The target is MLP-like protein 328 (MLP328) from Arabidopsis thaliana.

Target sequence: MATSGTYVTEVPLKGSAEKHYKRWRSENHLFPDAIGHHIQGVTIHDGEWDSHGAIKIWNYTCDGKPEVFKERREIDDENMAVTFRGLEGHVMEQLKVYDVIFQFIQKSPDDIICKITMIWEKQNDDMPEPSNYMKFVKSLAADMDDHVLKA

Starting antibody Fv, numbered sequentially along each chain: VH: EVQLVQSGAEVKKPGSSVKVSCKASGGTFRSYAIGWVRQAPGQGLEWMGWIIPIFGTADYAQKFQGRVTITADESTTTAYMELSGLTSDDTAVYYCARFGDYWYGMDVWGQGTTVTVSS VL: EIVLTQSPDFQSVTPKEKVTITCRASQSIGSYLHWYQQKPDQPPKLLIKYASQSFSGVPSRFSGSGSGTDFTLTINGLEAEDAGTYYCHQSSRLPYTFGPGTKVDIK

Structure prediction before any mutation:
Amino acid sequence: MATSGTYVTEVPLKGSAEKHYKRWRSENHLFPDAIGHHIQGVTIHDGEWDSHGAIKIWNYTCDGKPEVFKERREIDDENMAVTFRGLEGHVMEQLKVYDVIFQFIQKSPDDIICKITMIWEKQNDDMPEPSNYMKFVKSLAADMDDHVLKA
Amino acid sequence: EVQLVQSGAEVKKPGSSVKVSCKASGGTFRSYAIGWVRQAPGQGLEWMGWIIPIFGTADYAQKFQGRVTITADESTTTAYMELSGLTSDDTAVYYCARFGDYWYGMDVWGQGTTVTVSS
Amino acid sequence: EIVLTQSPDFQSVTPKEKVTITCRASQSIGSYLHWYQQKPDQPPKLLIKYASQSFSGVPSRFSGSGSGTDFTLTINGLEAEDAGTYYCHQSSRLPYTFGPGTKVDIK
């Protein structure tokens, strides 16, 4: 049973990688309106909505359970990637390392992928692997697709 | 369903500290934010800070940084606010309040704790 | 810190008339703006959450609108029991802040 690892998956999306990236990079305040059944609130702890190194606190529902999460983000405009580094929250009771990278890659004029990389380490051997959180973040990317297209 | 009950009124001398308790009953404690707000006589509401019990750390308004400590005890479902270095300007009613789901405002308020600082 | 301002500071209103209270934020807060009513010697009570959503049990005469930096609380047909002080509150960015309040009296 692995105590640390890396999950990688790809979520097919439509439209512009740049618009999808902008949503995740700079427009987290729109998440409750766009995917409110997953993300119920986001507030700025430190920095700005679009700042590298900003700290934000999220209120979300995962597997029917409300959770809270504090993260610091890293922005990589060259690769259209944003990394959310876990600081505190329900997920951090299970994991001592939880870093999630969302990268948006244009495949054709109307087709993109969101490559999601989750780097994790368990708090201890008794904790489950974070497959439920990988399922959750995949659904965020997939369900955001319609809102970005309509905008 | 959710109730917040605060400790009783206190009279304090300048330079001392006060610690106000906020006992939550009903609902889940560890996942919801508890904010602290004070109101001086005849004045408006003033944000002091908050805690989400599961985080173990609190956030404070800059005005109170260094004088206020906000904590939570999950075993007793009680939040605490301690303010040190009291002056007459700290005479106020101190409220605890819980944020509802989605951080859409503070939907449950304690009854308030009057703190009077006089020499 | 995000500064909230309110207008007017004070309003004396004949029953059944419309009351309009505005709140302006020093920077965009999306819809993370909430309204509270406070009567003398009582804790505040939540009226409107997330700019325009009525809290449970709040009379339909209360409504909120706006987004970004400009927000309005409307009381459509003031009742005697609505006298009190109204505060806006932002939860977009820590530390959270309140507006200075608008006192509403009955003429």

All structures and binding effects described here are computed predictions, not measurements.

## Mutant 1: Serine and arginine

Heavy-chain Asp101Ser is paired with light-chain Ser31Arg. The original aspartate only grazes target Asn59, and the original serine has no lasting contact.

The predicted effect is positive, and this mutant becomes the current lead. Heavy-chain Ser101 hydrogen-bonds to target Asn59 through its backbone, while light-chain Arg31 brushes target Asp33. The new bond may help, as may a more positive charge near an acidic residue, but neither change can be credited alone.

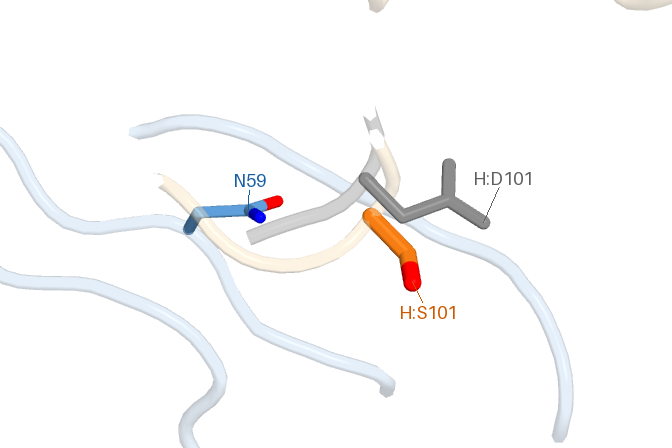
Heavy-chain Asp101Ser beside target Asn59, with the old side chain in gray, the new one in orange and the target in blue. Only one of the repeated predictions is pictured each time, with dashes for its possible hydrogen bonds; a bond that most other predictions lack is treated as absent in the text.

## Mutant 2: Proline in CDR-H3

Heavy-chain Ser101Pro replaces the serine whose backbone bonds to target Asn59.

Here the predicted effect is negative, so serine stays. Proline keeps that bond, but neighboring contacts shift, and heavy-chain Tyr102 loses its hydrogen bond to the backbone of target Gly36. The rigid ring probably bends the loop into a less suitable shape.

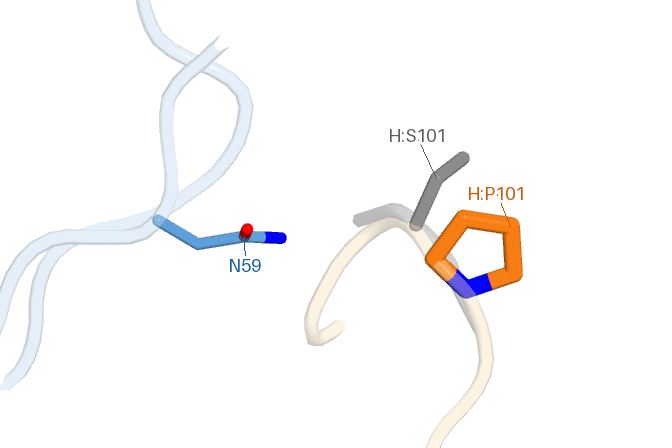
Heavy-chain Ser101Pro next to target Asn59.

## Mutant 3: Changes in three loops

This mutant combines heavy-chain Tyr32Arg and Ile52Val with light-chain Ser91Gln. The tyrosine skims target Pro66, the isoleucine rests against target Val68, and the serine's backbone bonds to target Thr43.

The predicted effect is strongly negative, and all three are dropped. Glutamine preserves the backbone bond, but arginine finds no steady partner and the shorter valine hardly reaches target Val68. Elsewhere, hydrogen bonds to target His90 and Asn59 disappear, while others form to Lys70 and Glu88. Looser hydrophobic packing may contribute, though no single change can be blamed.

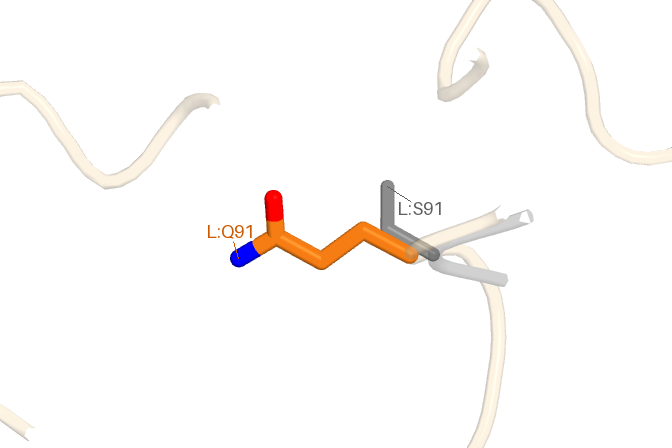
Light-chain Ser91Gln, with no target residue near enough to be drawn.

## Mutant 4: A ring in CDR-L1

Light-chain Gly30Tyr puts an aromatic side chain where glycine makes no stable contact.

The predicted effect is neutral, leaving the current lead in place. The tyrosine lies against target His29 and Trp49, but heavy-chain Ser31 and Tyr102 lose their hydrogen bonds to target His90 and Gly36. Gains and losses may simply cancel.

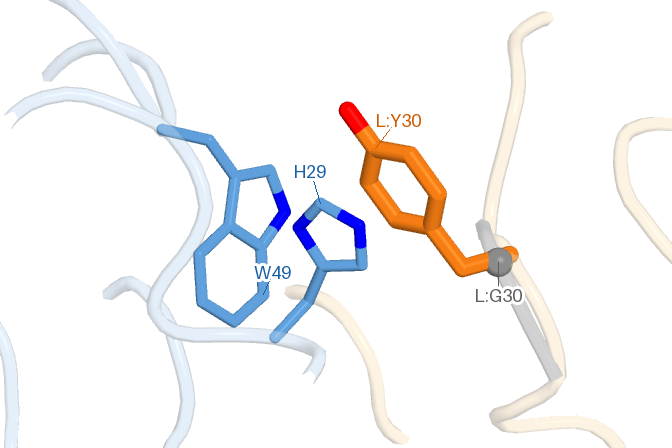
Light-chain Gly30Tyr with target His29 and Trp49.

## Mutant 5: Two tyrosines and an aspartate

Heavy-chain Gly27Tyr and Phe99Tyr alter residues with no steady hold on the target. Alongside them, heavy-chain Ser101Asp removes the serine bonded to target Asn59.

A slightly negative predicted effect keeps this set out of the current lead. Neither tyrosine engages the target, and the restored aspartate only grazes target Gln40 and Asn59, without the backbone bond. Together with mutant 1, this suggests that serine suits the position better, although neither comparison isolates it.

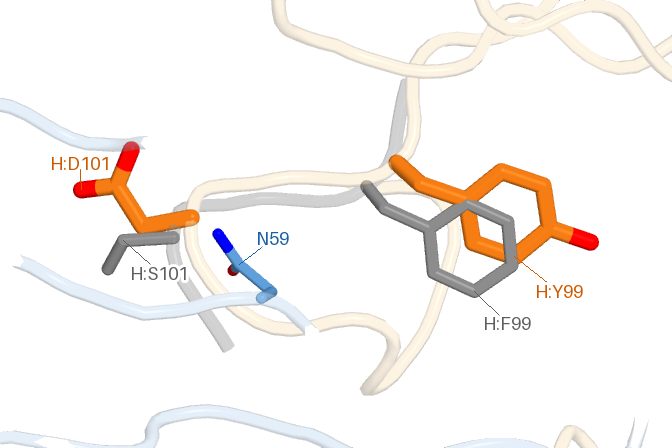
Heavy-chain Ser101Asp and Phe99Tyr, shown with target Asn59.

## Mutant 6: Threonine and tyrosine

Light-chain Gly30Tyr returns, now with heavy-chain Ser31Thr. The glycine has no regular partner, while the serine hydrogen-bonds to target His90.

The pair has a positive predicted effect and joins the current lead. The tyrosine again meets target His29 and Trp49. Threonine keeps the bond to target His90 and also packs against it, although heavy-chain Ser101 loses its bond to target Asn59. Since the tyrosine alone is neutral, threonine appears to make the difference in this setting, plausibly because it adds a methyl group while retaining the hydroxyl.

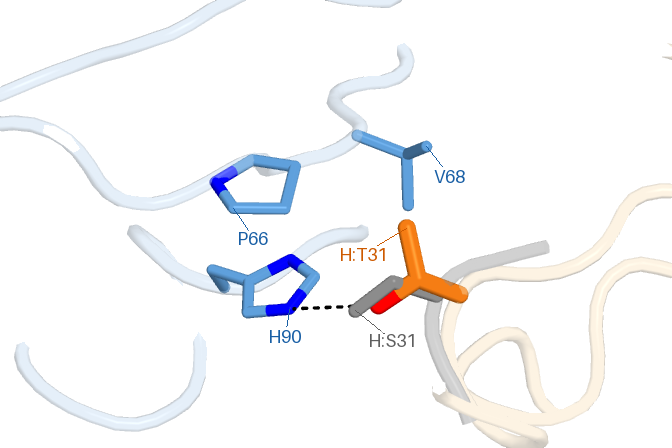
Heavy-chain Ser31Thr among target Pro66, Val68 and His90.

## Mutant 7: Moving a tryptophan

The changes are heavy-chain Gly27Tyr, Trp103Arg and Tyr104Trp. The glycine has no steady contact, the old tryptophan covers target Gly41, Thr43, Ile57, Trp58 and Asn59, and the old tyrosine brushes target Pro32 and Asp33.

Overall, the predicted effect is neutral, and the set is not adopted. Heavy-chain Arg103 forms a salt bridge with target Asp33 and bonds to the backbones of target Pro32 and Gln40. Heavy-chain Trp104 takes over most of the vacated patch, while Tyr27 stays unengaged. The loop seems to trade one workable arrangement for another.

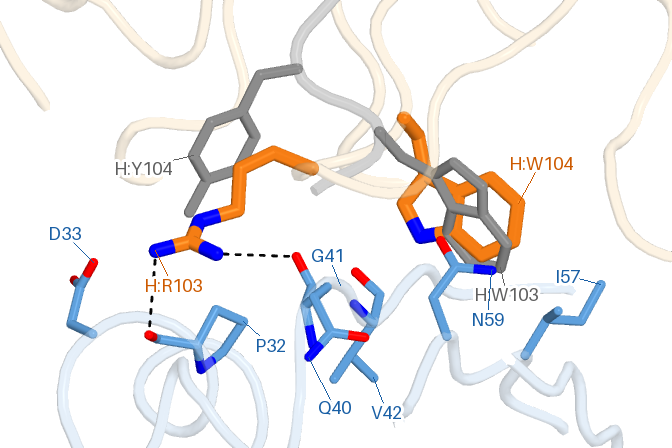
Heavy-chain Trp103Arg and Tyr104Trp with target Pro32, Asp33, Gln40, Gly41, Val42, Ile57 and Asn59.

## Mutant 8: Lysine with two tyrosines

Heavy-chain Trp103Lys removes the ring from the target's strands around Thr43 and Ile57. It comes with heavy-chain Gly27Tyr and Phe99Tyr, both at positions lacking steady contacts.

The current lead stands, as the predicted effect is neutral. Lysine leans on target Pro32 and pairs with Asp33, and neither new tyrosine finds a partner. Heavy-chain Tyr102 moves onto target Gly41 and Thr43, perhaps making up for part of the missing tryptophan.

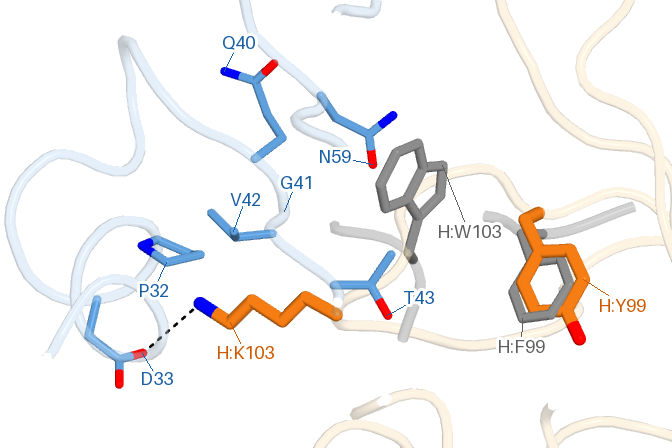
Heavy-chain Trp103Lys and Phe99Tyr with target Pro32, Asp33, Gln40, Gly41, Val42, Thr43 and Asn59.

## Mutant 9: Removing a hydroxyl

Heavy-chain Tyr102Phe trims a residue that sits against target Gln40 and bonds to the backbone of target Gly36.

This change is neutral in its predicted effect and is not kept. Phenylalanine gives up the hydrogen bond but contacts target Pro32, Gly36 and Gln40, suggesting that the hydroxyl is dispensable.

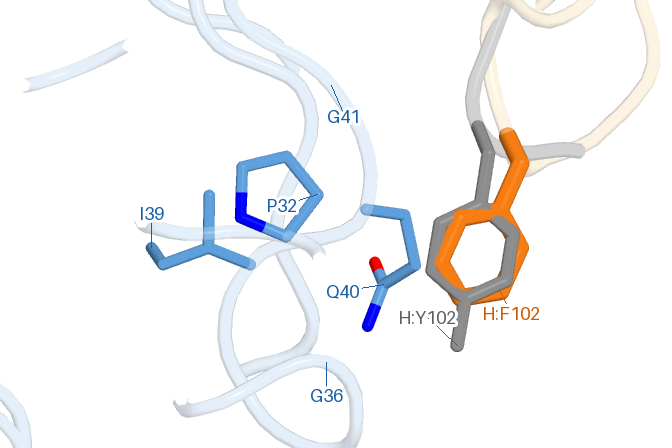
Heavy-chain Tyr102Phe near target Pro32, Gly36, Ile39, Gln40 and Gly41.

## Mutant 10: Lysine with tryptophan

Heavy-chain Trp103Lys and Tyr104Trp replace the tryptophan on the target's strands and the tyrosine that skims target Pro32 and Asp33.

The predicted effect is again neutral, so neither is carried forward. Lysine bridges to target Asp33, but the new tryptophan only grazes target Gln40, and heavy-chain Tyr102 shifts onto target Thr43. Comparison with mutant 7 suggests that where this tryptophan settles depends on its neighbor.

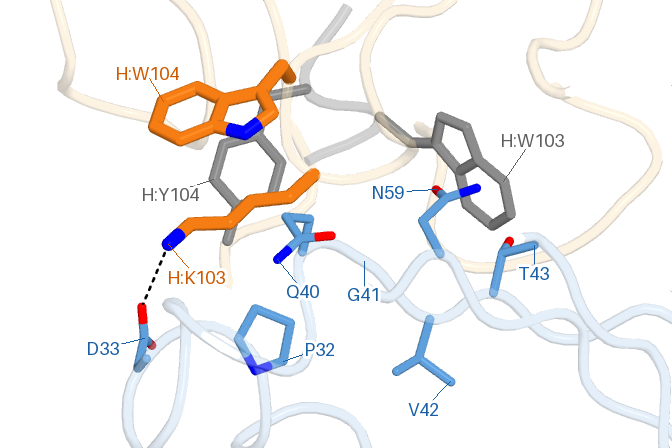
Heavy-chain Trp103Lys and Tyr104Trp with target Pro32, Asp33, Gln40, Gly41, Val42, Thr43 and Asn59.

## Mutant 11: Adjacent tryptophans

Heavy-chain Tyr104Trp now comes alone, enlarging a residue in light contact with target Pro32 and Asp33.

With a neutral predicted effect, it leaves the current lead unchanged. The larger ring rests on target Pro32, presumably because heavy-chain Trp103 still occupies the patch on the strands.

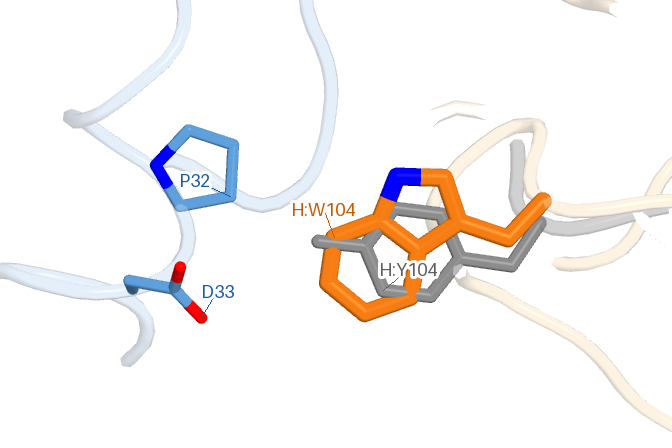
Heavy-chain Tyr104Trp beside target Pro32 and Asp33.

## Mutant 12: Four changes across both chains

Heavy-chain Gly27Tyr, Trp103Arg and Tyr104Trp are joined by light-chain Arg31Lys. In the current lead, the glycine and arginine lack steady contacts, the tryptophan covers the target's strands, and the tyrosine brushes target Pro32 and Asp33.

The predicted effect is slightly positive, and all four enter the current lead. The new heavy-chain residues behave as in mutant 7. Light-chain Lys31 forms a salt bridge with target Asp33, while light-chain Tyr30 leaves target Trp49, touches Leu30 and bonds to Asp33.

Only the lysine separates this design from mutant 7, where light-chain Arg31 also bridges to target Asp33. The salt bridge alone therefore cannot explain the small gain; lysine may just fit this crowded spot better.

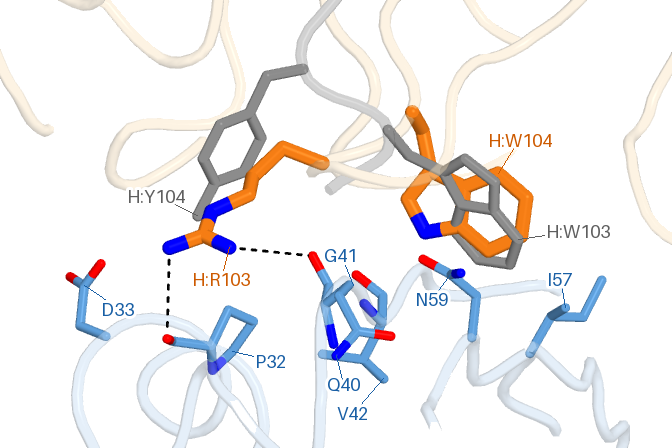
Heavy-chain Trp103Arg and Tyr104Trp amid target Pro32, Asp33, Gln40, Gly41, Val42, Ile57 and Asn59.

## Mutant 13: Asparagine in CDR-L3

Light-chain Arg93Asn replaces a residue that lies against target Ile44, bonds to the backbone of Gly47 and forms a salt bridge with Glu48.

The predicted effect is neutral, and arginine stays. Asparagine retains only the packing on target Ile44, and heavy-chain Arg103 loses its bridge to target Asp33. The contacts do not explain why these losses cost so little.

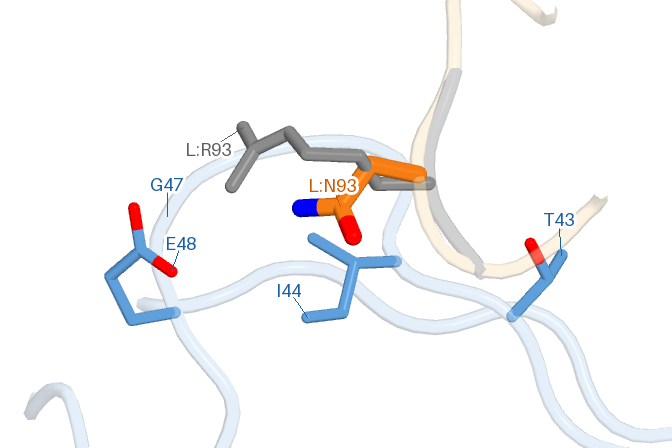
Light-chain Arg93Asn with target Thr43, Ile44, Gly47 and Glu48.

## Mutant 14: Glutamine in CDR-L3

Light-chain Arg93Gln puts a longer amide in place of the same arginine, which touches target Ile44, Gly47 and Glu48.

This too has a neutral predicted effect and is set aside. Glutamine holds on to target Ile44 and Gly47, but the Glu48 salt bridge goes, as does the one between heavy-chain Arg103 and target Asp33. All three residues tried here pack against target Ile44, which may matter more than charge.

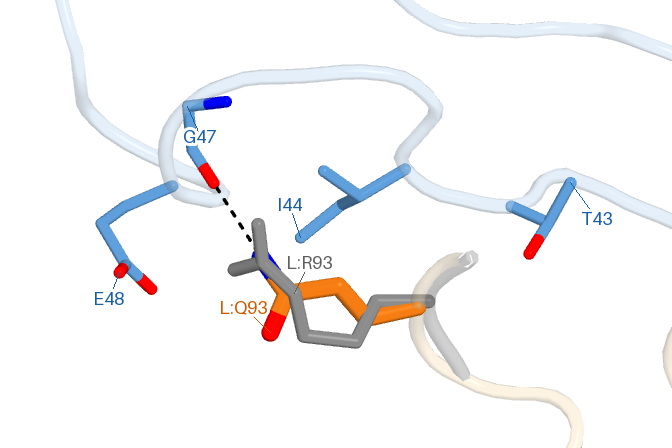
Light-chain Arg93Gln with target Thr43, Ile44, Gly47 and Glu48.

## The final design

Mutant 12 is the best design overall, with a strongly positive predicted effect relative to the start. It carries heavy-chain Gly27Tyr, Ser31Thr, Asp101Ser, Trp103Arg and Tyr104Trp, plus light-chain Gly30Tyr and Ser31Lys.

Final sequence: VH: EVQLVQSGAEVKKPGSSVKVSCKASGYTFRTYAIGWVRQAPGQGLEWMGWIIPIFGTADYAQKFQGRVTITADESTTTAYMELSGLTSDDTAVYYCARFGSYRWGMDVWGQGTTVTVSS VL: EIVLTQSPDFQSVTPKEKVTITCRASQSIYKYLHWYQQKPDQPPKLLIKYASQSFSGVPSRFSGSGSGTDFTLTINGLEAEDAGTYYCHQSSRLPYTFGPGTKVDIK

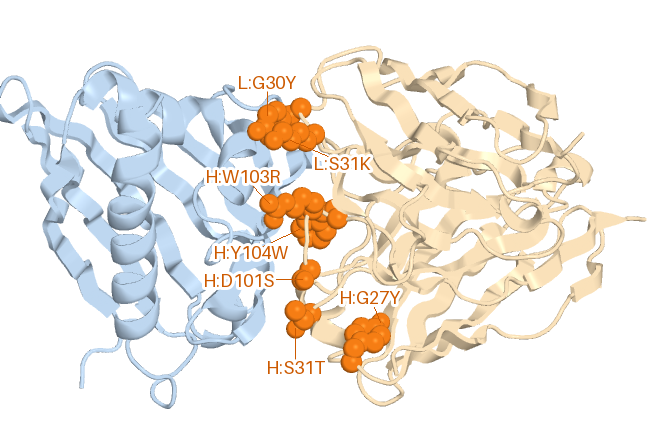
The final complex, with the target in pale blue, the binder in pale orange and side chains that differ from the start as orange spheres.

## What MLP328 wants from a binder

The predictions favor an aromatic ring over target Gly41 and Thr43, supplied here by heavy-chain Trp104. Around target Asp33, they lean toward positive charges and hydrogen-bond donors: heavy-chain Arg103 and light-chain Lys31, Tyr30 and Tyr50. Small polar residues suit heavy-chain positions 31 and 101, with threonine against target His90 and serine beside target Asn59.

Several residues that were never varied also carry the modelled interface. Heavy-chain Phe55 spreads over the surface around target Val68, heavy-chain Arg30 pairs with target Glu93, and the backbone of light-chain Ser91, Ser92 and Leu94 bonds to target Thr43 and Ile44.

The predictions disfavor proline, and possibly aspartate, at heavy-chain position 101, and most strongly the combination of heavy-chain Tyr32Arg and Ile52Val with light-chain Ser91Gln. They tolerate losing the hydroxyl at heavy-chain position 102 or the charge at light-chain position 93, and they do not reward extra aromatic bulk on its own.